Researcher: The target is a ModE family transcriptional regulator from Bacteroidota: MKKFKFKYWVENEGEKFYGPGPNELVKRIHKEGSLSKAAAQMNMSYKKAWDLVQRLNKHAAEPLVILKKGGSHGGGAEITPYALKVIREYEKLEQKLSELLEQENNLLKIIK

The starting nanobody, numbered sequentially like the target, is: QWQLVESGGGLVQAGGSLRLSCTASGFTFSSNSMGWYRQTAGNEREWVAFIFSDGDTYYADSVKGRFTISRDNAKNTVYLQMNSLKPEDTAVYYCATTAVEGGLPYWYWGQGTPVTVSS

Predicted complex (target, then binder):
Amino acid sequence: MKKFKFKYWVENEGEKFYGPGPNELVKRIHKEGSLSKAAAQMNMSYKKAWDLVQRLNKHAAEPLVILKKGGSHGGGAEITPYALKVIREYEKLEQKLSELLEQENNLLKIIK
Amino acid sequence: QWQLVESGGGLVQAGGSLRLSCTASGFTFSSNSMGWYRQTAGNEREWVAFIFSDGDTYYADSVKGRFTISRDNAKNTVYLQMNSLKPEDTAVYYCATTAVEGGLPYWYWGQGTPVTVSS
Repeated sequence: MKKFKFKYWVENEGEKFYGPGPNELVKRIHKEGSLSKAAAQMNMSYKKAWDLVQRLNKHAAEPLVILKKGGSHGGGAEITPYALKVIREYEKLEQKLSELLEQENNLLKIIK
Repeated sequence: QWQLVESGGGLVQAGGSLRLSCTASGFTFSSNSMGWYRQTAGNEREWVAFIFSDGDTYYADSVKGRFTISRDNAKNTVYLQMNSLKPEDTAVYYCATTAVEGGLPYWYWGQGTPVTVSS
């Protein structure tokens, strides 16, 4: 059965800033309390995850992730309430887009 | 350079109310988001409520409908009105914000104000 799949992201001055990858990483940090564990679950290197966090914190209106020293698996981490708000709004829009795609089925009818 | 001071904690019976205050000094907090966290013995601090600089608010599910966060920018003060208190709300309550220092984000915390809810 054919069905829609889509991705979307926010760009900052022509560069990817926030999208499916960053949203998932931030959510996994919230669940695990660890950047290392969250990165591993996404098959992402620790360095890549660290760079992404630094970019998010640098360019967002408020910090999303606070890193802690001395975690047993390469450092503890927690997200801020600002990050919870960002996740909520990102996923709210994702849901609205999904609902729109469910209503628009002409393409699926044509390509059968 | 920054200081956050909480007050208003105490002993209260279940079903009662308390109002916590947090006064900031060393900065004008009207441009900062402020929050309340709480911590029970042997556990990590948990988020309770947050108020953004634009006045938008956000609550943990465990307190939604019972607690209200507000701010008075003229007094550099954030409040937490806690109604319908339960023994499970017993904790030390901390006022908090985040700020960037030396290119890195940090939490800034007050000293805490203890709240005990007796059954």

Modeller: All the structures and binding effects we discuss are computed predictions, not measurements.

Researcher: What happens when we swap the binder's phenylalanine 50 to tyrosine, in CDR2?

Modeller: The swap is predicted to be beneficial. Phenylalanine rests against the target's Pro81. Tyrosine keeps that contact and adds a hydrogen bond to Glu62, in a target loop. The gain probably comes from offering a hydroxyl to the carboxylate without giving up the ring. This design becomes the baseline.

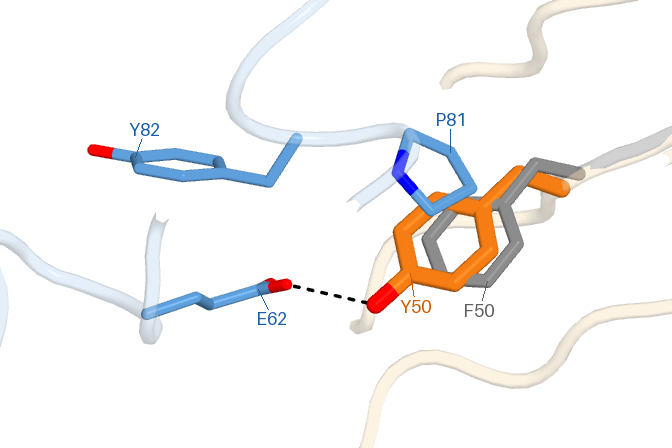
Phenylalanine 50 to tyrosine, with the old side chain gray, the new one orange, and target residues Glu62, Pro81 and Tyr82 blue. Throughout, dashed lines are the polar contacts of just the one model drawn; the discussion ignores those that don't recur across predictions.

Researcher: And asparagine 32 to arginine, in CDR1?

Modeller: Predicted binding is much stronger. The swap replaces a short, neutral amide with a long, positively charged side chain, but neither holds a steady contact with the target, so the contacts don't explain the gain. Arg32 joins Tyr50 in the baseline.

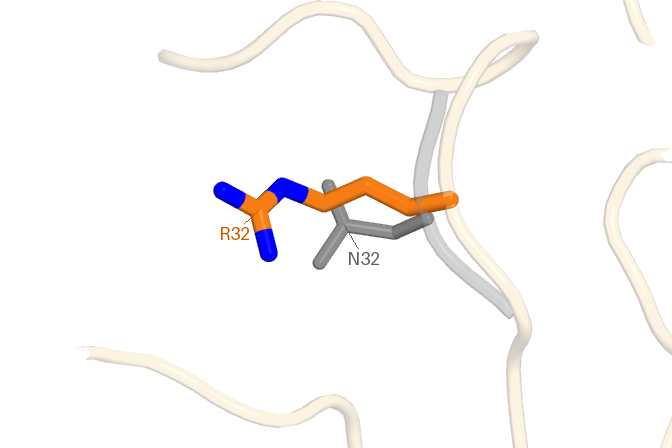
Asparagine 32 to arginine, with no target residue near enough to draw.

Researcher: In CDR3, what does proline 105 to leucine do?

Modeller: Its predicted effect is strongly negative. Proline sits against the target's Asn57, Pro63 and Ile66, whereas the leucine design cannot be placed on the target with confidence. Proline is compact and restrains the backbone, so leucine may be too bulky or leave the loop too loose. The baseline keeps Pro105.

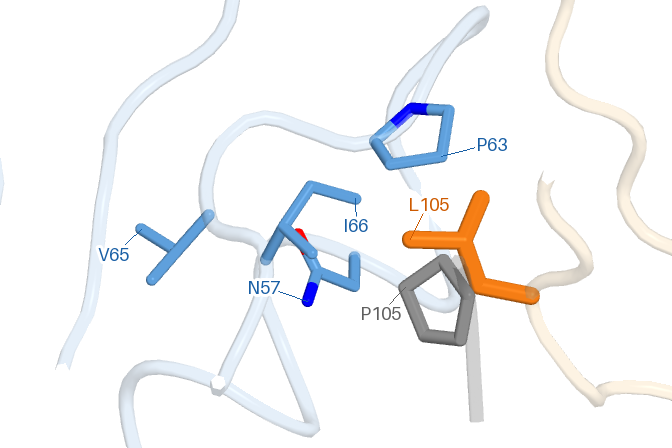
Proline 105 to leucine, laid onto the earlier design's pose, with target residues Asn57, Pro63, Val65 and Ile66.

Researcher: How does serine 33 to aspartate fare, in CDR1?

Modeller: It is predicted to be highly deleterious. Serine forms a hydrogen bond with the target's Glu62, and with aspartate no reliable binding arrangement emerges. A likely reason is that a hydrogen bond donor gives way to a negative charge, which the glutamate would repel. Ser33 stays.

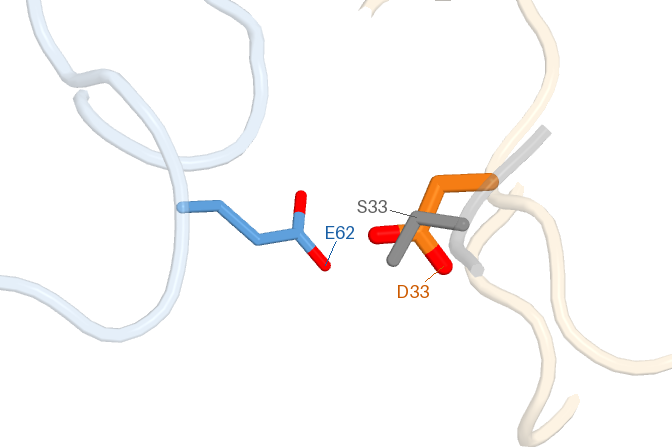
Serine 33 to aspartate, beside the target's Glu62.

Researcher: What about tryptophan 107 to serine, in CDR3?

Modeller: Predicted binding is far weaker. Tryptophan lies against the target's Ile66, Thr80 and Pro81 and hydrogen bonds to its Glu78. With serine, the binder's position becomes uncertain. An indole supplies both a broad surface and a donor, and serine is presumably too small to span the same residues. Trp107 is retained.

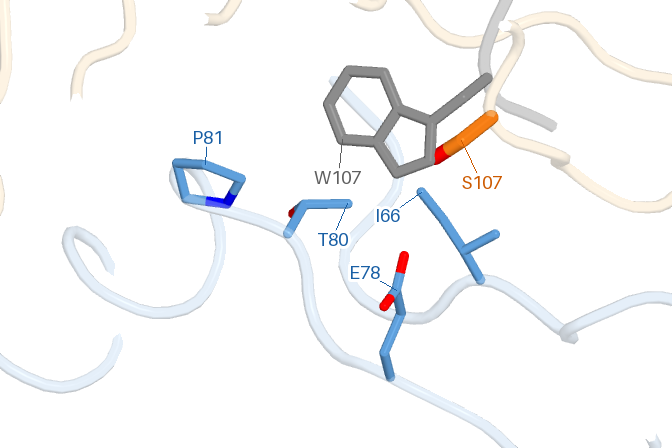
Tryptophan 107 to serine, with target residues Ile66, Glu78, Thr80 and Pro81.

Researcher: In the same loop, what comes of proline 105 to alanine?

Modeller: The predicted effect is negative. Alanine still meets the target's Pro63, but loses proline's contacts with Asn57 and Ile66. A methyl group seems to fit here while covering less surface than the ring, and it may also restrain the loop less. The baseline is unchanged.

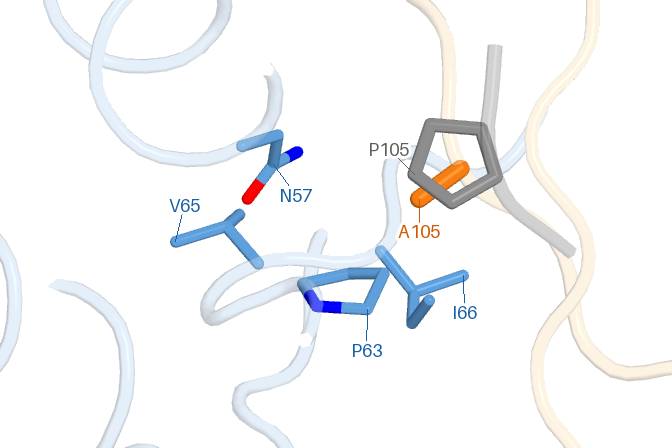
Proline 105 to alanine, near the target's Asn57, Pro63, Val65 and Ile66.

Researcher: Suppose we swap phenylalanine 52 to isoleucine, in CDR2.

Modeller: That is predicted to be strongly deleterious. Phenylalanine lies against Tyr82 and Lys85 on a target helix, while isoleucine only grazes Tyr82. Both side chains are hydrophobic, which suggests that the ring's reach and flat shape matter. The binder keeps Phe52.

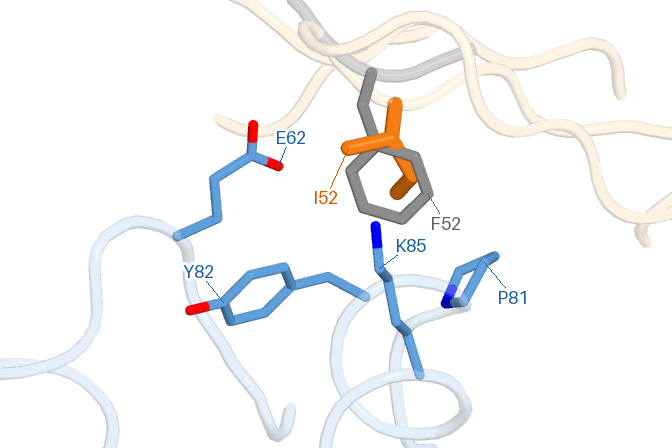
Phenylalanine 52 to isoleucine, with target residues Glu62, Pro81, Tyr82 and Lys85.

Researcher: What does leucine 104 to tryptophan do in CDR3?

Modeller: It is predicted to be neutral. Leucine only brushes the target's Gln54, whereas tryptophan settles against target residues Trp50, Val53, Gln54 and Leu67. The contacts don't explain why this extra packing brings no gain, though holding a large side chain in place may carry an offsetting cost. Leu104 remains in the baseline.

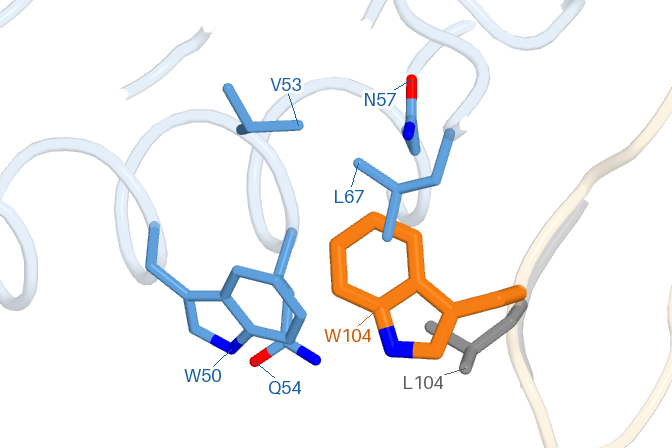
Leucine 104 to tryptophan, with the target's Trp50, Val53, Gln54, Asn57 and Leu67.

Researcher: And next door, glycine 103 to glutamine?

Modeller: Predicted binding is about the same. Glycine has only marginal contact with the target's Gln54, and so does glutamine. The added amide could form hydrogen bonds, but apparently finds no steady partner on the target. The swap is not carried forward.

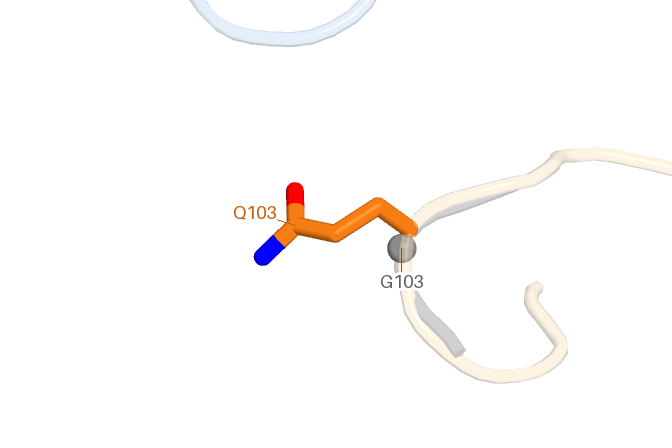
Glycine 103 to glutamine, with no target residue close enough to be shown.

Researcher: Back in CDR2, how does phenylalanine 52 to tyrosine compare with the baseline?

Modeller: Its predicted binding is much weaker. Tyrosine preserves the packing against the target's Tyr82 and Lys85, and also touches Pro81 and hydrogen bonds to its backbone. Those contacts don't account for the loss. Perhaps accommodating the hydroxyl and stripping away its water cost more than the bond returns. Phe52 stays.

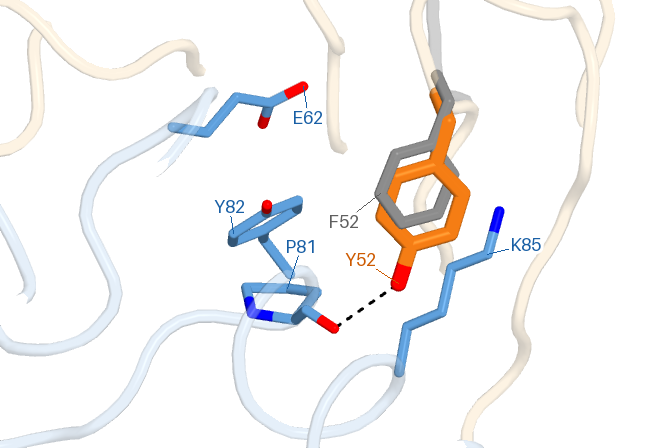
Phenylalanine 52 to tyrosine, beside target residues Glu62, Pro81, Tyr82 and Lys85.

Researcher: What is the outcome for proline 105 to isoleucine, in CDR3?

Modeller: The predicted effect is large and negative. In place of proline's fit against the target's Asn57, Pro63 and Ile66, there is no dependable model of the complex. Isoleucine and leucine both fare worse than alanine, suggesting that losing the ring is costly and extra bulk compounds it. The baseline holds.

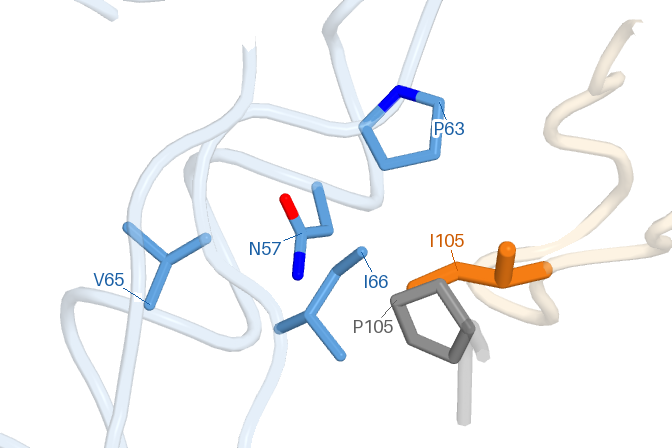
Proline 105 to isoleucine, with target residues Asn57, Pro63, Val65 and Ile66.

Researcher: And serine 33 to phenylalanine, in CDR1?

Modeller: This swap is predicted to be highly deleterious. Phenylalanine reaches the target's Pro81 but gives up serine's hydrogen bond to Glu62. Elsewhere, the binder's Tyr50 loses its own bond to that glutamate, and its Trp47 and Tyr58 come away from the target's Pro81 and Leu84, respectively. The binder's Phe52 gains packing with target Pro81, and its Trp107 with target Glu78, but apparently not enough to compensate. The bulky ring seems to disturb its neighbours, and Ser33 is kept.

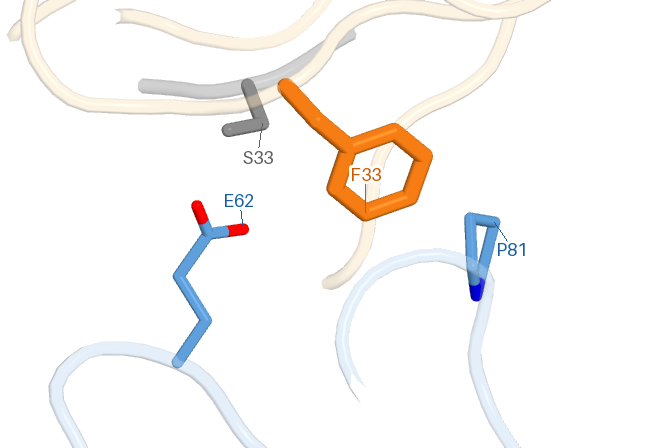
Serine 33 to phenylalanine, near the target's Glu62 and Pro81.

Researcher: What follows from tyrosine 106 to histidine, in CDR3?

Modeller: Predicted binding is weaker. Either residue just skims the target's Ile66, so direct contacts leave the difference unexplained. Lying between the binder's Pro105 and Trp107, tyrosine might support the loop's shape better than the smaller, more polar histidine. Tyr106 remains.

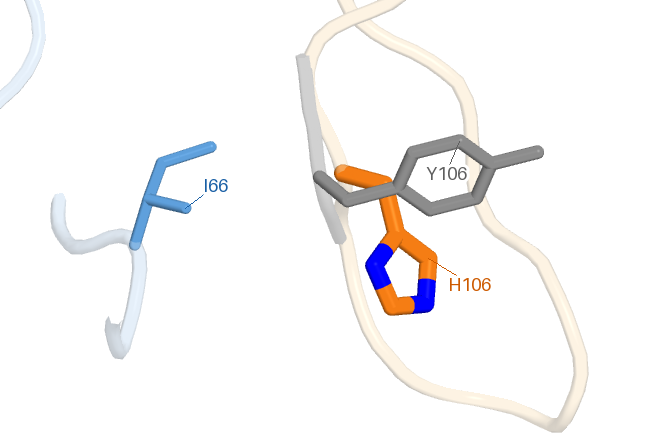
Tyrosine 106 to histidine, with the target's Ile66.

Researcher: How about tyrosine 58 to arginine, in CDR2?

Modeller: The predicted effect is negative. Tyrosine leans on Leu84 in the target helix. Arginine instead lies against the target's Lys85 and brings its positive charge close to the target's Arg88. Repulsion from this basic patch is a plausible cause, and the baseline stays as it is.

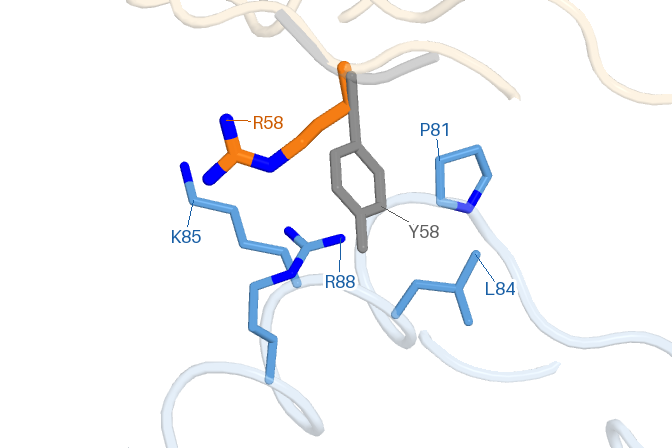
Tyrosine 58 to arginine, with target residues Pro81, Leu84, Lys85 and Arg88.

Researcher: And tyrosine 58 to aspartate?

Modeller: That one is predicted to be neutral. Packing against the target's Leu84 gives way to a salt bridge with its Arg88. The charge suits the patch, but the bridge may only repay the lost packing and the cost of drawing charged groups out of water. The swap is not adopted.

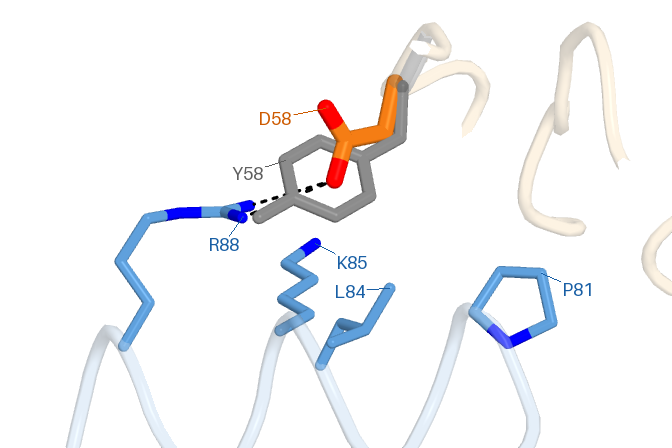
Tyrosine 58 to aspartate, near the target's Pro81, Leu84, Lys85 and Arg88.

Researcher: What does tyrosine 58 to valine give?

Modeller: Predicted binding is essentially unchanged. Valine loses tyrosine's contact with the target's Leu84 and scarcely reaches its Pro81 and Arg88. That such a short side chain does about as well suggests the aromatic ring contributes little here. The baseline keeps tyrosine.

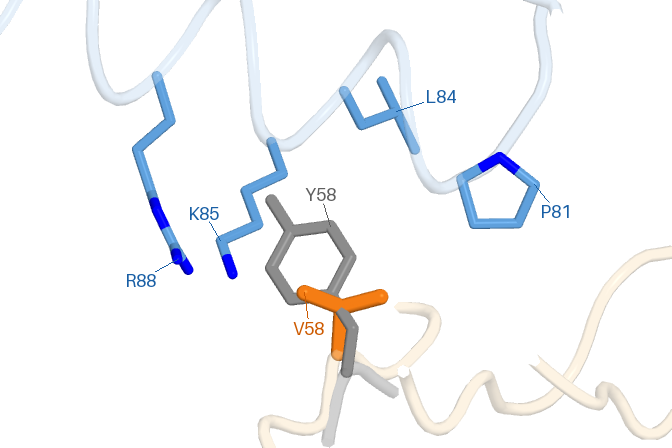
Tyrosine 58 to valine, alongside target residues Pro81, Leu84, Lys85 and Arg88.

Researcher: And tyrosine 58 to leucine?

Modeller: The predicted effect is positive. Where tyrosine rests on the target's Leu84, leucine nestles against its Pro81. Leucine reaches further than valine and lacks arginine's charge, so a better nonpolar fit is a reasonable explanation. Leu58 enters the baseline.

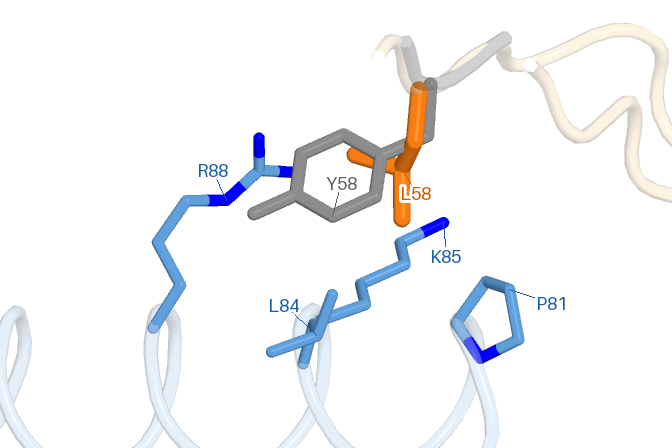
Tyrosine 58 to leucine, with the target's Pro81, Leu84, Lys85 and Arg88.

Researcher: On that baseline, what does phenylalanine 52 to asparagine do in CDR2?

Modeller: It is predicted to be strongly deleterious. Phenylalanine here contacts the target's Glu62, Tyr82 and Lys85, while asparagine makes only glancing contact with Glu62. The binder's Tyr50 picks up packing against target Glu62 and Tyr82, and the binder's Thr98 shifts from target Pro63 to Ile66. These adjustments apparently cannot make up for replacing a broad nonpolar ring with a small amide. Phe52 is retained.

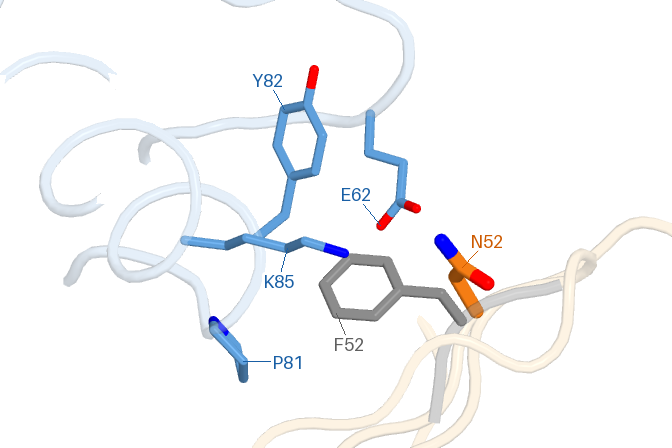
Phenylalanine 52 to asparagine, with target residues Glu62, Pro81, Tyr82 and Lys85.

Researcher: Which design ranks highest overall?

Modeller: The one combining phenylalanine 50 to tyrosine, asparagine 32 to arginine and tyrosine 58 to leucine. Its predicted binding is much stronger than the starting design's, and its interface is modelled with confidence. Its sequence is: QWQLVESGGGLVQAGGSLRLSCTASGFTFSSRSMGWYRQTAGNEREWVAYIFSDGDTLYADSVKGRFTISRDNAKNTVYLQMNSLKPEDTAVYYCATTAVEGGLPYWYWGQGTPVTVSS

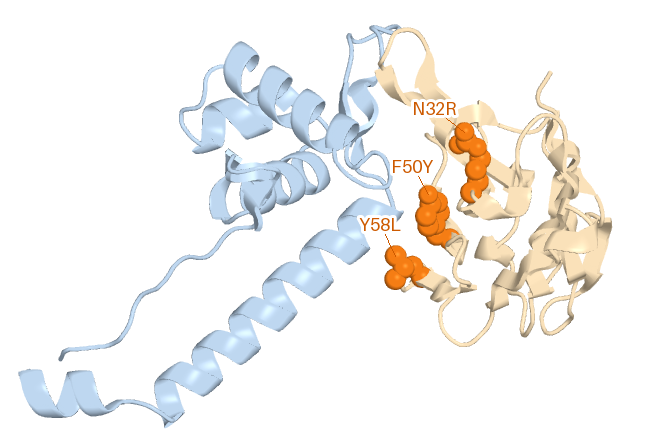
The whole final complex, with the target pale blue, the binder pale orange, and the side chains that differ from the start as orange spheres.

Researcher: So what does this target want from a binder?

Modeller: The predictions favor close nonpolar packing around the target's Pro81, with hydrogen bond donors for its Glu62 and Glu78. The binder's Trp47, Tyr50, Leu58 and Trp107 gather around that proline. Its Ser33 and Tyr50 bond to target Glu62, and its Trp107 to target Glu78. The model also pairs the binder's Glu44 and Asp56 with the target's Lys68 and Lys85, respectively, and sets binder Thr98 against target Pro63, though no swap tests those binder residues or Trp47.

Along the binder, the predictions favor a small hydroxyl at 33, tyrosine at 50, phenylalanine's plain ring at 52, leucine's aliphatic chain at 58, compact proline at 105 and a broad indole at 107. They also favor arginine at 32 and tyrosine at 106, for reasons the contacts don't reveal, and are indifferent to the larger residues tried at 103 and 104.

They argue against negative charge or bulk at 33, shrinking 52 or adding a hydroxyl to it, positive charge at 58, replacing the proline at 105, and cutting 107 down to a small side chain. Extra contacts alone are a poor guide, since the same added hydroxyl makes a new hydrogen bond at both 50 and 52, yet strengthens predicted binding only at 50.